# A two-helix minibinder on a MarR-type domain

The surface we are looking at was largely helical. In the starting model, the binder covered a hydrophobic strip of leucine, cysteine, alanine and phenylalanine, with charged and polar side chains at either end. It belonged to an HTH marR-type domain-containing protein from Micrococcales.

The target sequence: MSTMTSDRAGAAADGAEGPRWLSPEERDAWLCLSAIMFQLPGQLENQLQRDSGLGFVEYMVLAMLSEAPEQRLSMSDLSAQTSTRLARLSRVVKRLEEQGFVRRSTSTVDRRVTLCHLLPVGREVLEAAAPGHVEQVRRSVFNHLTRRQVTQLAGIGEALLGGKPSAVINAQLERGQHPRLGEACPGGDAER

The starting minibinder, 64 residues long: MTEEERRDAFFKRMVKIVLEAMDNVRKNGKRTGDEEDADEQIKLMLSFLKFLILQHEAEKEAAQ

Predicted starting complex, target first:
């Protein structure tokens, strides 16, 4: 019943009280968007695995940690930033720990909080992987678009995401009166 | 290319995309131990594939 095709038969009788099906233009856009949602993760994952031995969520975890203050984030912040459920994220982080790329600890500020820390080998792996990944993003997306289409895509993305890609993270940054993670400094040499 | 040929090419491309996505999701779920999440995604992809097929057949019948 959720199909969006051929609903003209008998439609004259209703007076528009029934479901509002997608228009033909909306349906075509939805089909393209859906196909991209299925295709793009695989293109990104395959490239990262082939070139760097990383999965996409593994890469995102390393990247988010590298940009974070003191190269660490709580597991809940990582879950939000990667849009990955905490149970799945924990398995990803466990794999990264086994490879020596990250480690976890208990926050000294709140013992219920688990922190994930980027280790030097993990940073090196990320730095080695990033150029090829950026090139794959270009091949998958931006090489197909004009400059106007890139601007349009950013606007469409903002509209669909409610104006902010990570409202939870933005709210936490706005509250940032204290060091977010009360953990001891891992070495003090992290730079963007 | 005729409109029918263009629609058939689009349909075949979408089917291929969905089938490859399902294979990738299964492999990655097995690698990361996320098989339950992978199975749910595959169910969604199968539902989408069914919709693609039904839509394509309806368009072919309307063109007859």
């Amino acid at each position: 019943m959720s199909t969006m095709t051929s609903d003209r038969a008998g439609a004259a009788a209703d007076g528009a009280e029934g479901p509002r099906w997608l228009s033909p233009e909306e349906r075509d856009a939805w089909l393209c968007l859906s196909a991209i949602m299925f295709q793009l993760p695989g293109q990104l994952e395959n490239q990262l695995q082939r070139d760097s031995g990383l999965g996409f969520v593994e890469y995102m975890v390393l990247a988010m940690l590298s940009e974070a203050p003191e190269q660490r984030l709580s597991m809940s912040d990582l879950s939000a930033q990667t849009s990955t459920r905490l149970a799945r994220l924990s398995r990803v982080v466990k794999r990264l720990e086994e490879q020596g790329f990250v480690r976890r600890s208990t926050s000294t500020v709140d013992r219920r909080v688990t922190l994930c820390h980027l280790l030097p080998v993990g940073r090196e792996v990320l730095e080695a992987a990033a150029p090829g990944h950026v090139e794959q993003v270009r091949r998958s997306v931006f090489n197909h678009l004009t400059r106007r289409q890139v601007t349009q895509l950013a606007g469409i993305g903002e509209a669909l995401l409610g104006g902010k890609p990570s409202a939870v993270i933005n709210a936490q940054l706005e509250r940032g009166q204290h060091p977010r993670l009360g953990e001891a400094c891992p070495g003090g040499d992290a730079e963007r | 290319m005729t409109e029918e040929e263009r629609r058939d090419a689009f349909f075949k491309r979408m089917v291929k995309i969905v089938l490859e996505a399902m294979d990738n999701v299964r492999k990655n779920g097995k690698r990361t131990g996320d098989e339950e999440d992978a199975d749910e995604q595959i169910k969604l992809m199968l539902s989408f594939l069914k919709f693609l097929i039904l839509q394509h057949e309806a368009e072919k019948e309307a063109a007859q």

Every structure here was generated by a model, and every effect on binding was computed from those structures rather than measured.

The binder's first helix laid F10, M14, I17 and A21 along target C32, A35, F38 and Q39, then reached toward target E45 and Q49. Its second helix ran back alongside, covering target F38, S34 and L31 and ending near target R27. Each candidate was made from the best design so far, which I'll call the parent.

## The edges of the hydrophobic strip

Let's begin with R31K, in the binder's first helix. Predicted binding was essentially unchanged, and the starting design remained the parent. The arginine had rested against target Q49, whereas the lysine found no lasting partner and the binder shifted its position. Keeping the positive charge did not keep the contact, but that contact apparently mattered little here.

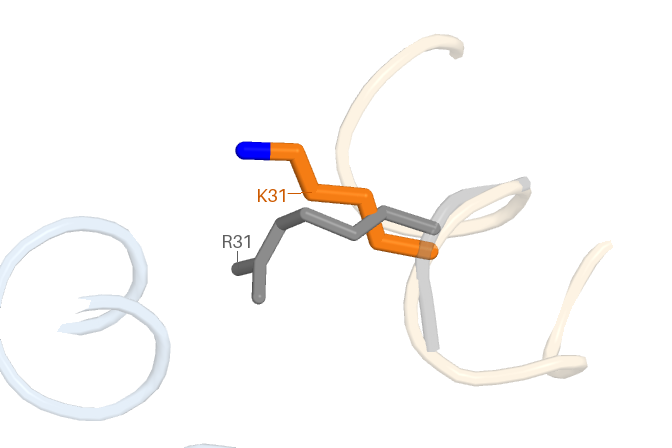
R31K, with the old binder overlaid on the new pose, the old side chain gray and the new one orange; target residues, blue in close-ups, were too distant to draw. Throughout, dashed lines are the polar contacts of just the one model drawn; the text goes by what most predictions agree on, which may be fewer bonds.

F51L, in the second helix, had a neutral predicted effect and was not kept. The phenylalanine had leaned on target L31, and the smaller leucine no longer held that contact. Elsewhere, binder T32 gained a backbone hydrogen bond with target R95. The aromatic ring at position 51 looked dispensable.

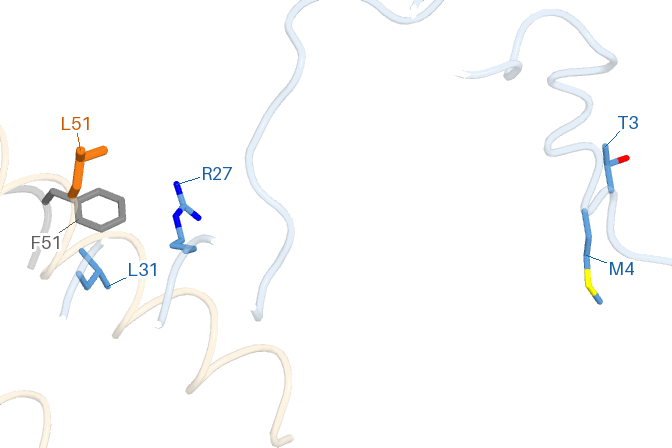
Binder F51L with target T3, M4, R27 and L31.

With M45G, the modelled interaction got neither stronger nor weaker, so the parent stayed. Methionine had lain against target F38, which glycine, having no side chain, only grazed. Meanwhile binder D37 gained a salt bridge to target R91, and binder R7 came near the like-charged target R27. Gains and losses may have offset each other.

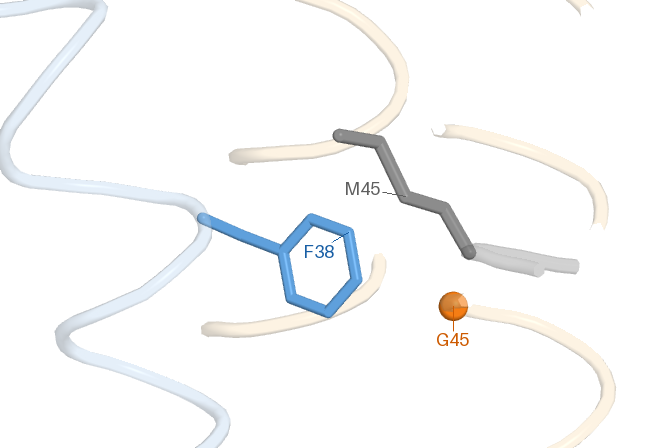
Binder M45G beside target F38.

At the same position, M45R gave about as good a predicted binder as the parent and was also set aside. Arginine kept the contact with target F38, plausibly through its long hydrocarbon stem. The binder moved, its R31 forming a hydrogen bond to target Q49 and its T32 settling against target R95 with a backbone hydrogen bond. Position 45 had thus tolerated very different side chains.

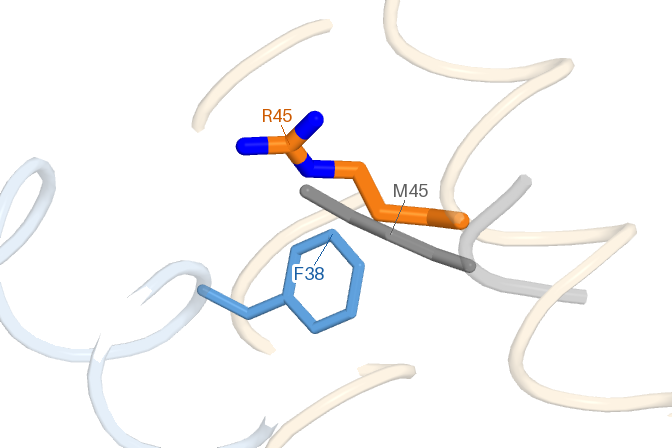
Binder M45R beside target F38.

Then came F11Y, in the first helix. It was predicted to strengthen binding greatly, and this candidate became the parent. Phenylalanine had made no consistent contact, but tyrosine sat against target L31. Binder R7 gained a salt bridge to target D28 and binder T32 a backbone hydrogen bond with target R95, although binder E59 also approached the like-charged D28.

The chemical difference was a single hydroxyl, and no hydrogen bond from it to the target appeared. My inference is that a ring with a polar tip suited this border between hydrophobic and charged surface, and helped the whole binder seat itself.

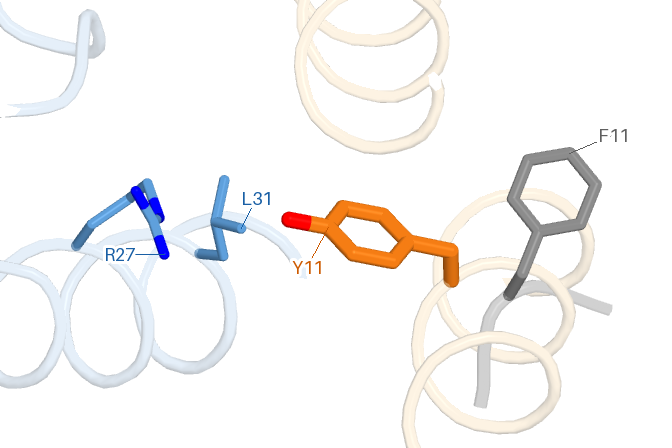
Binder F11Y with target R27 and L31.

## The polar end and the central face

R31Q was predicted to destabilize the complex and was dropped. In this parent, binder R31 formed a salt bridge with target E45 as well as touching target Q49. Glutamine, shorter and uncharged, lost the bridge and only brushed Q49. The close approach of binder E59 to target D28 also disappeared, but any relief seemed too small to pay for the lost charge pair.

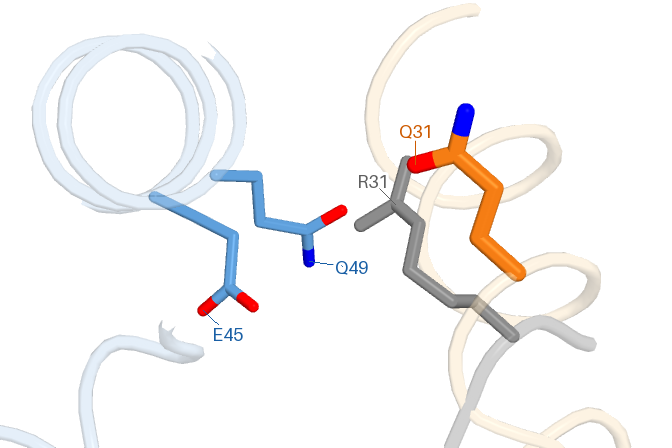
Binder R31Q with target E45 and Q49.

The combination T32I/E40D/F48M/F51L made a far poorer predicted binder, and the parent stood. Binder T32 had engaged target R95, E40 had paired with target R85, F48 had spanned target L31, S34 and F38, and F51 had touched target L31. The candidate could not be placed reliably, so its contacts were unknown. Shortening the acid or removing the rings could each have contributed, but no single replacement could be blamed.

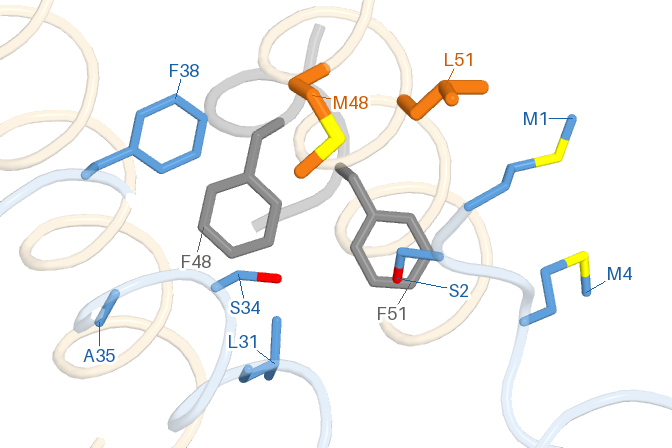
Binder F48M and F51L with target M1, S2, M4, L31, S34, A35 and F38.

For F10I/I17L/T32E/M45I, the predicted effect was strongly negative, and none of it was carried forward. In the parent, F10 had covered target L31 and C32, I17 had met target A35 and Q39, T32 had held target R95, and M45 had lain on target F38. No dependable arrangement emerged afterward. Three replacements kept their hydrophobic character while changing shape, and glutamate might in principle have paired with the target's arginine, yet such plausible chemistry was not enough in combination.

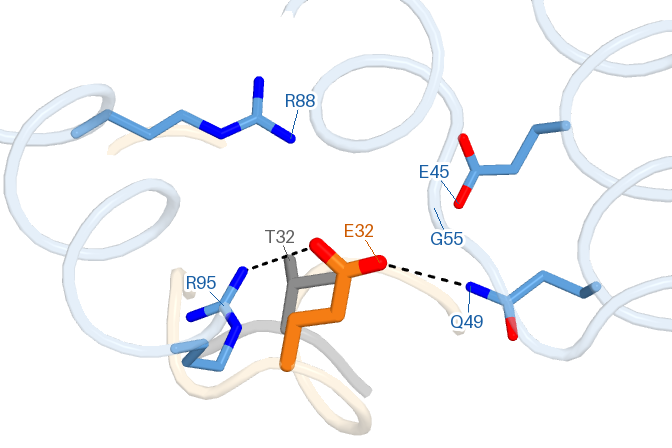
Binder T32E with target E45, Q49, G55, R88 and R95.

With A21L/R31M/F48H/A58G, the modelled interaction got much weaker, and the parent was retained. This candidate enlarged the alanine facing target F38, removed the charge that paired with target E45, and put a more polar ring where F48 had covered target L31, S34 and F38. Binder A58 had no regular partner, though glycine can loosen a helix. The binding geometry was again uncertain, and these possible causes could not be separated.

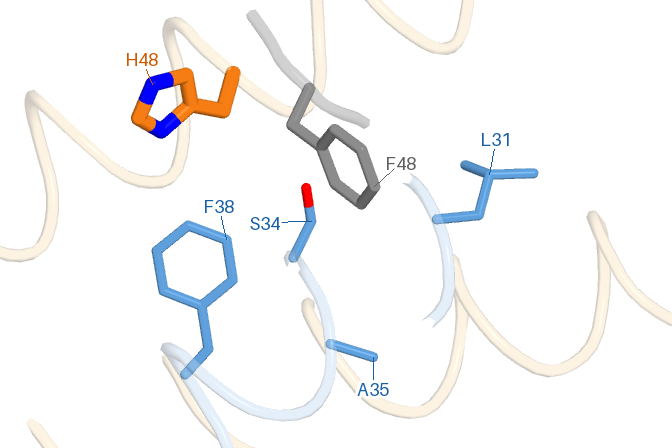
Binder F48H with target L31, S34, A35 and F38.

Next, T32N/D37Y/S47G/Q55L was predicted to stabilize the complex, and all four replacements passed into the new parent. Binder N32 kept the backbone hydrogen bond with target R95 and added a hydrogen bond to target E45, a natural partner for an amide. Binder Y37 gave up the aspartate's salt bridge to target R85 but stayed against target R88. L55 lay along target R27, as the glutamine had, and position 47 had no steady partner before or after.

Notice that binder Y11 lost its firm contact with target L31. The added hydrogen bond was an attractive explanation for the net gain, but the credit belonged to the four replacements together.

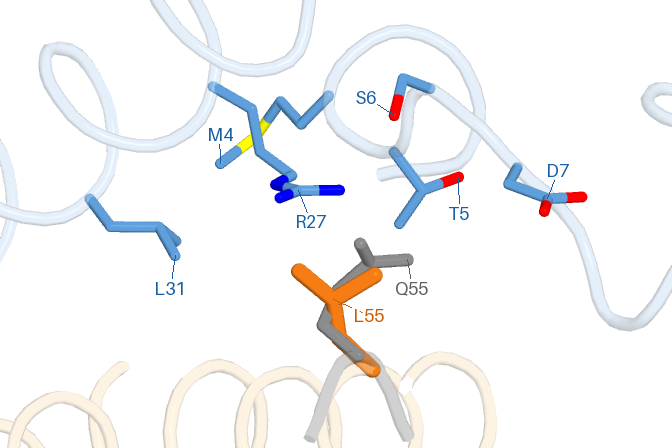
Binder Q55L with target M4, T5, S6, D7, R27 and L31.

Y11F/N24D/Y37H/F51Y was predicted to weaken binding sharply and was discarded. Locally, little seemed amiss. Binder D24 kept the hydrogen bond to target N46 and added contact with target G42, H37 stayed on target R88, and Y51 kept target L31 while losing target M4. Binder Y11 had only skimmed target R27 and L31, and F11 made no persistent contact.

Nearby, however, target D28 lost both its salt bridge with binder R7 and its contact with binder F10. That bridge had arrived with Y11, suggesting an indirect role for the tyrosine, although this candidate did not isolate the reversal.

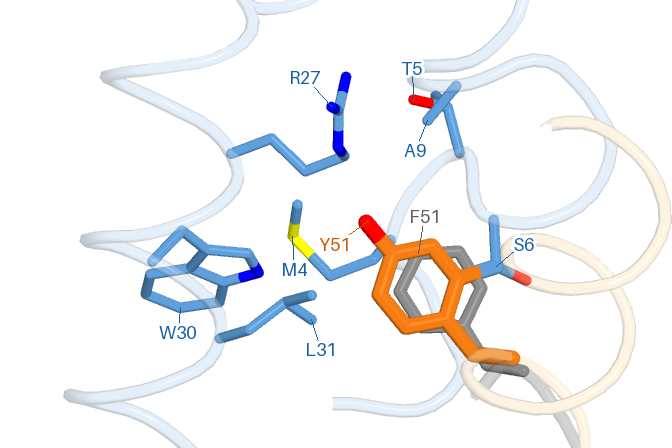
Binder F51Y with target M4, T5, S6, A9, R27, W30 and L31.

## The patch around target A35, F38 and Q39

I17N, on its own, had a large negative predicted effect and was not adopted. Isoleucine had fitted against both target A35 and Q39, while asparagine retained only Q39. Binder L44 gained contact with target F38, and binder F48 with target A35, without making up the difference. A polar amide was probably a poor cover for the alanine's methyl group, which offers no hydrogen bond in exchange for displaced water.

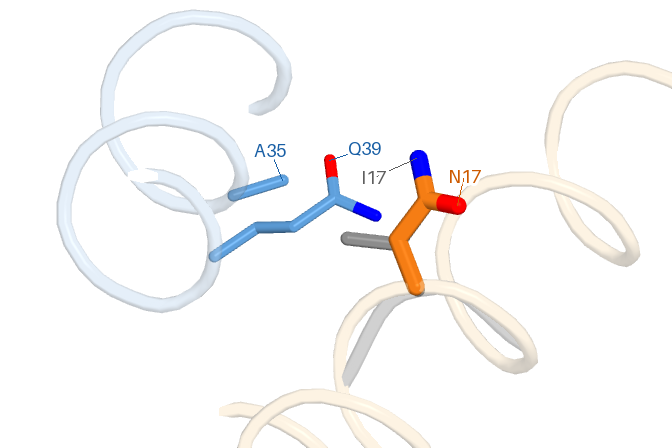
Binder I17N with target A35 and Q39.

One helical turn along, A21L produced a much poorer predicted binder, leaving the parent in place. Alanine had sat directly against target F38, and with leucine the model found no convincing placement. Most likely there was no room for the larger side chain. This could also have contributed to the earlier result for the combination containing A21L.

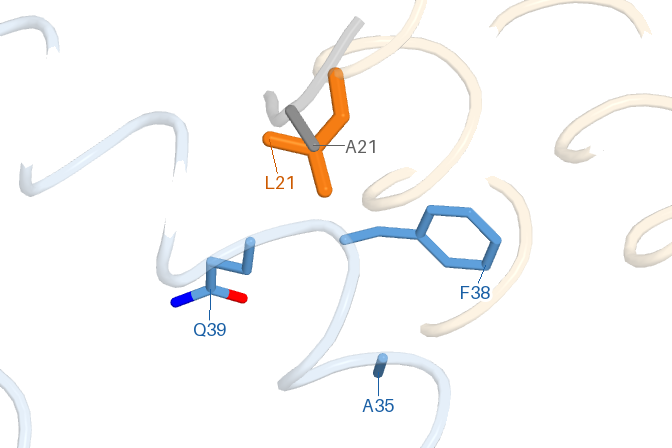
Binder A21L with target A35, F38 and Q39.

A21S left the modelled interaction about where it was, and alanine stayed. Serine made the same contact with target F38 despite its hydroxyl. Taken with the leucine result, this suggested that small size mattered more at position 21 than strict hydrophobicity.

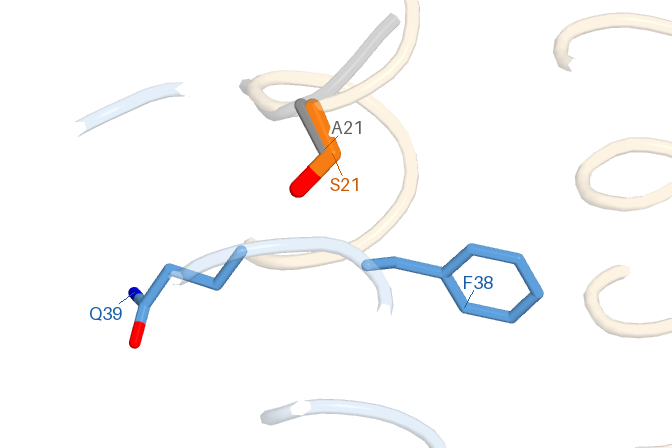
Binder A21S with target F38 and Q39.

## The flanks near target L31 and Q49

Back in the second helix, F51E had a positive predicted effect and was carried into a new parent. Phenylalanine had touched target M4 and L31, whereas glutamate had no stable partner on the target. Binder L44 picked up target F38, and binder F48 picked up target A35.

Those same gains had accompanied I17N, so the contacts alone did not explain the result. Perhaps a helix-friendly, water-loving side chain suited this edge and let the neighboring face settle in a way that leucine, tried on an earlier parent, had not.

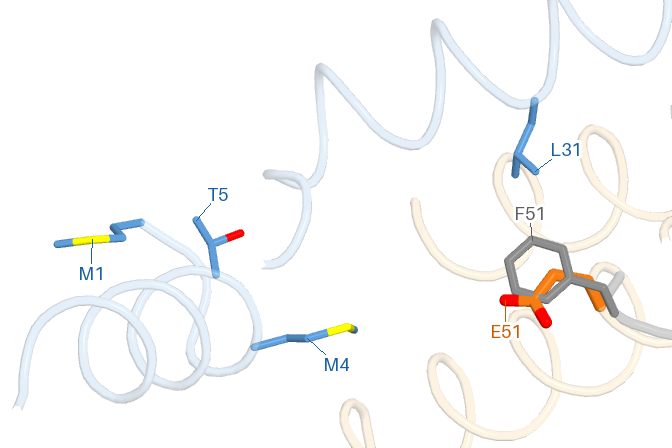
Binder F51E with target M1, M4, T5 and L31.

R31Q was tried again on this parent, and was predicted neither to strengthen nor to weaken binding. Arginine was retained. Here it touched target Q49 without a salt bridge to target E45, and glutamine preserved the Q49 contact while adding a hydrogen bond to it. The same replacement had probably been costly earlier because there had been a salt bridge to lose.

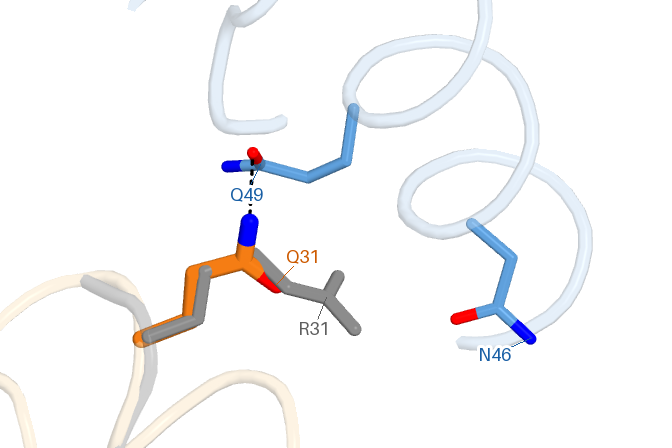
Binder R31Q with target N46 and Q49.

L54A made no appreciable difference to the predicted stability of the complex and was not taken up. Neither leucine nor alanine engaged the target consistently, and both sit comfortably in a helix, which probably explained the indifference.

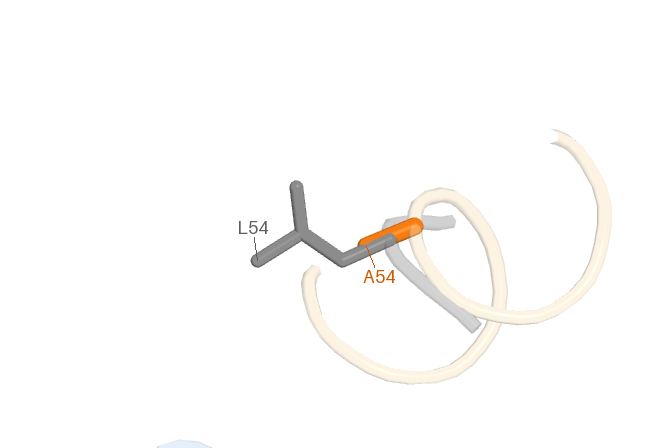
Binder L54A, with no target residue near enough to draw.

## The interface as a whole

The best design was the parent established by F51E. It carried F11Y/T32N/D37Y/S47G/F51E/Q55L and was a far better predicted binder than the start, with a confidently modelled interface.

Its sequence: MTEEERRDAFYKRMVKIVLEAMDNVRKNGKRNGDEEYADEQIKLMLGFLKELILLHEAEKEAAQ

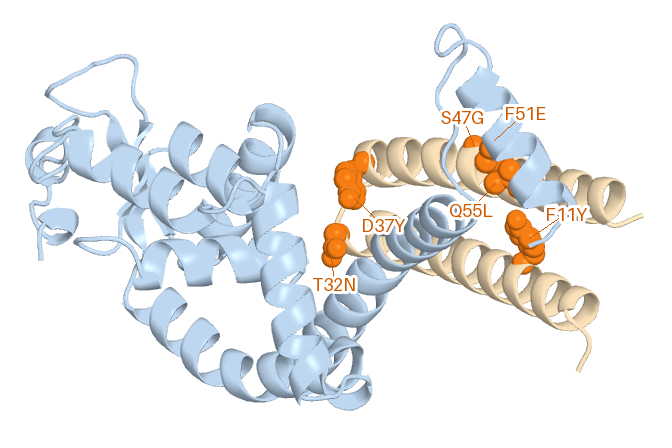
The whole final complex, with the target pale blue, the binder pale orange and side chains that differ from the start as orange spheres.

So what did this target want? The predictions favored a closely fitted hydrophobic center. Binder F10 and M14 covered target C32, L52 and L55 met target L31, L44 and M45 met target F38, and F48 stretched from L31 to F38. The clearest preferences were for a hydrophobic side chain at binder position 17 and a small one at 21. Tyrosine was favored over phenylalanine at 11, and glutamate over phenylalanine at 51, though neither held a firm target contact in the end. Position 45 was tolerant, while the rings at 10 and 48 were never tested alone.

Around that center, the favored design offered complementary polar groups. Binder R7, D34, E40 and E59 formed salt bridges with target D28, R88, R85 and R27, respectively. The binder's asparagines at 24, 28 and 32 supplied hydrogen bonds to the target's E45, N46 and Q49 patch.

The predictions argued against bulk at position 21, a polar amide at 17, and removing the charge at 31 while it paired with target E45. They favored preserving the fit along the hydrophobic strip and judging each replacement at its edges by the contacts of the current parent.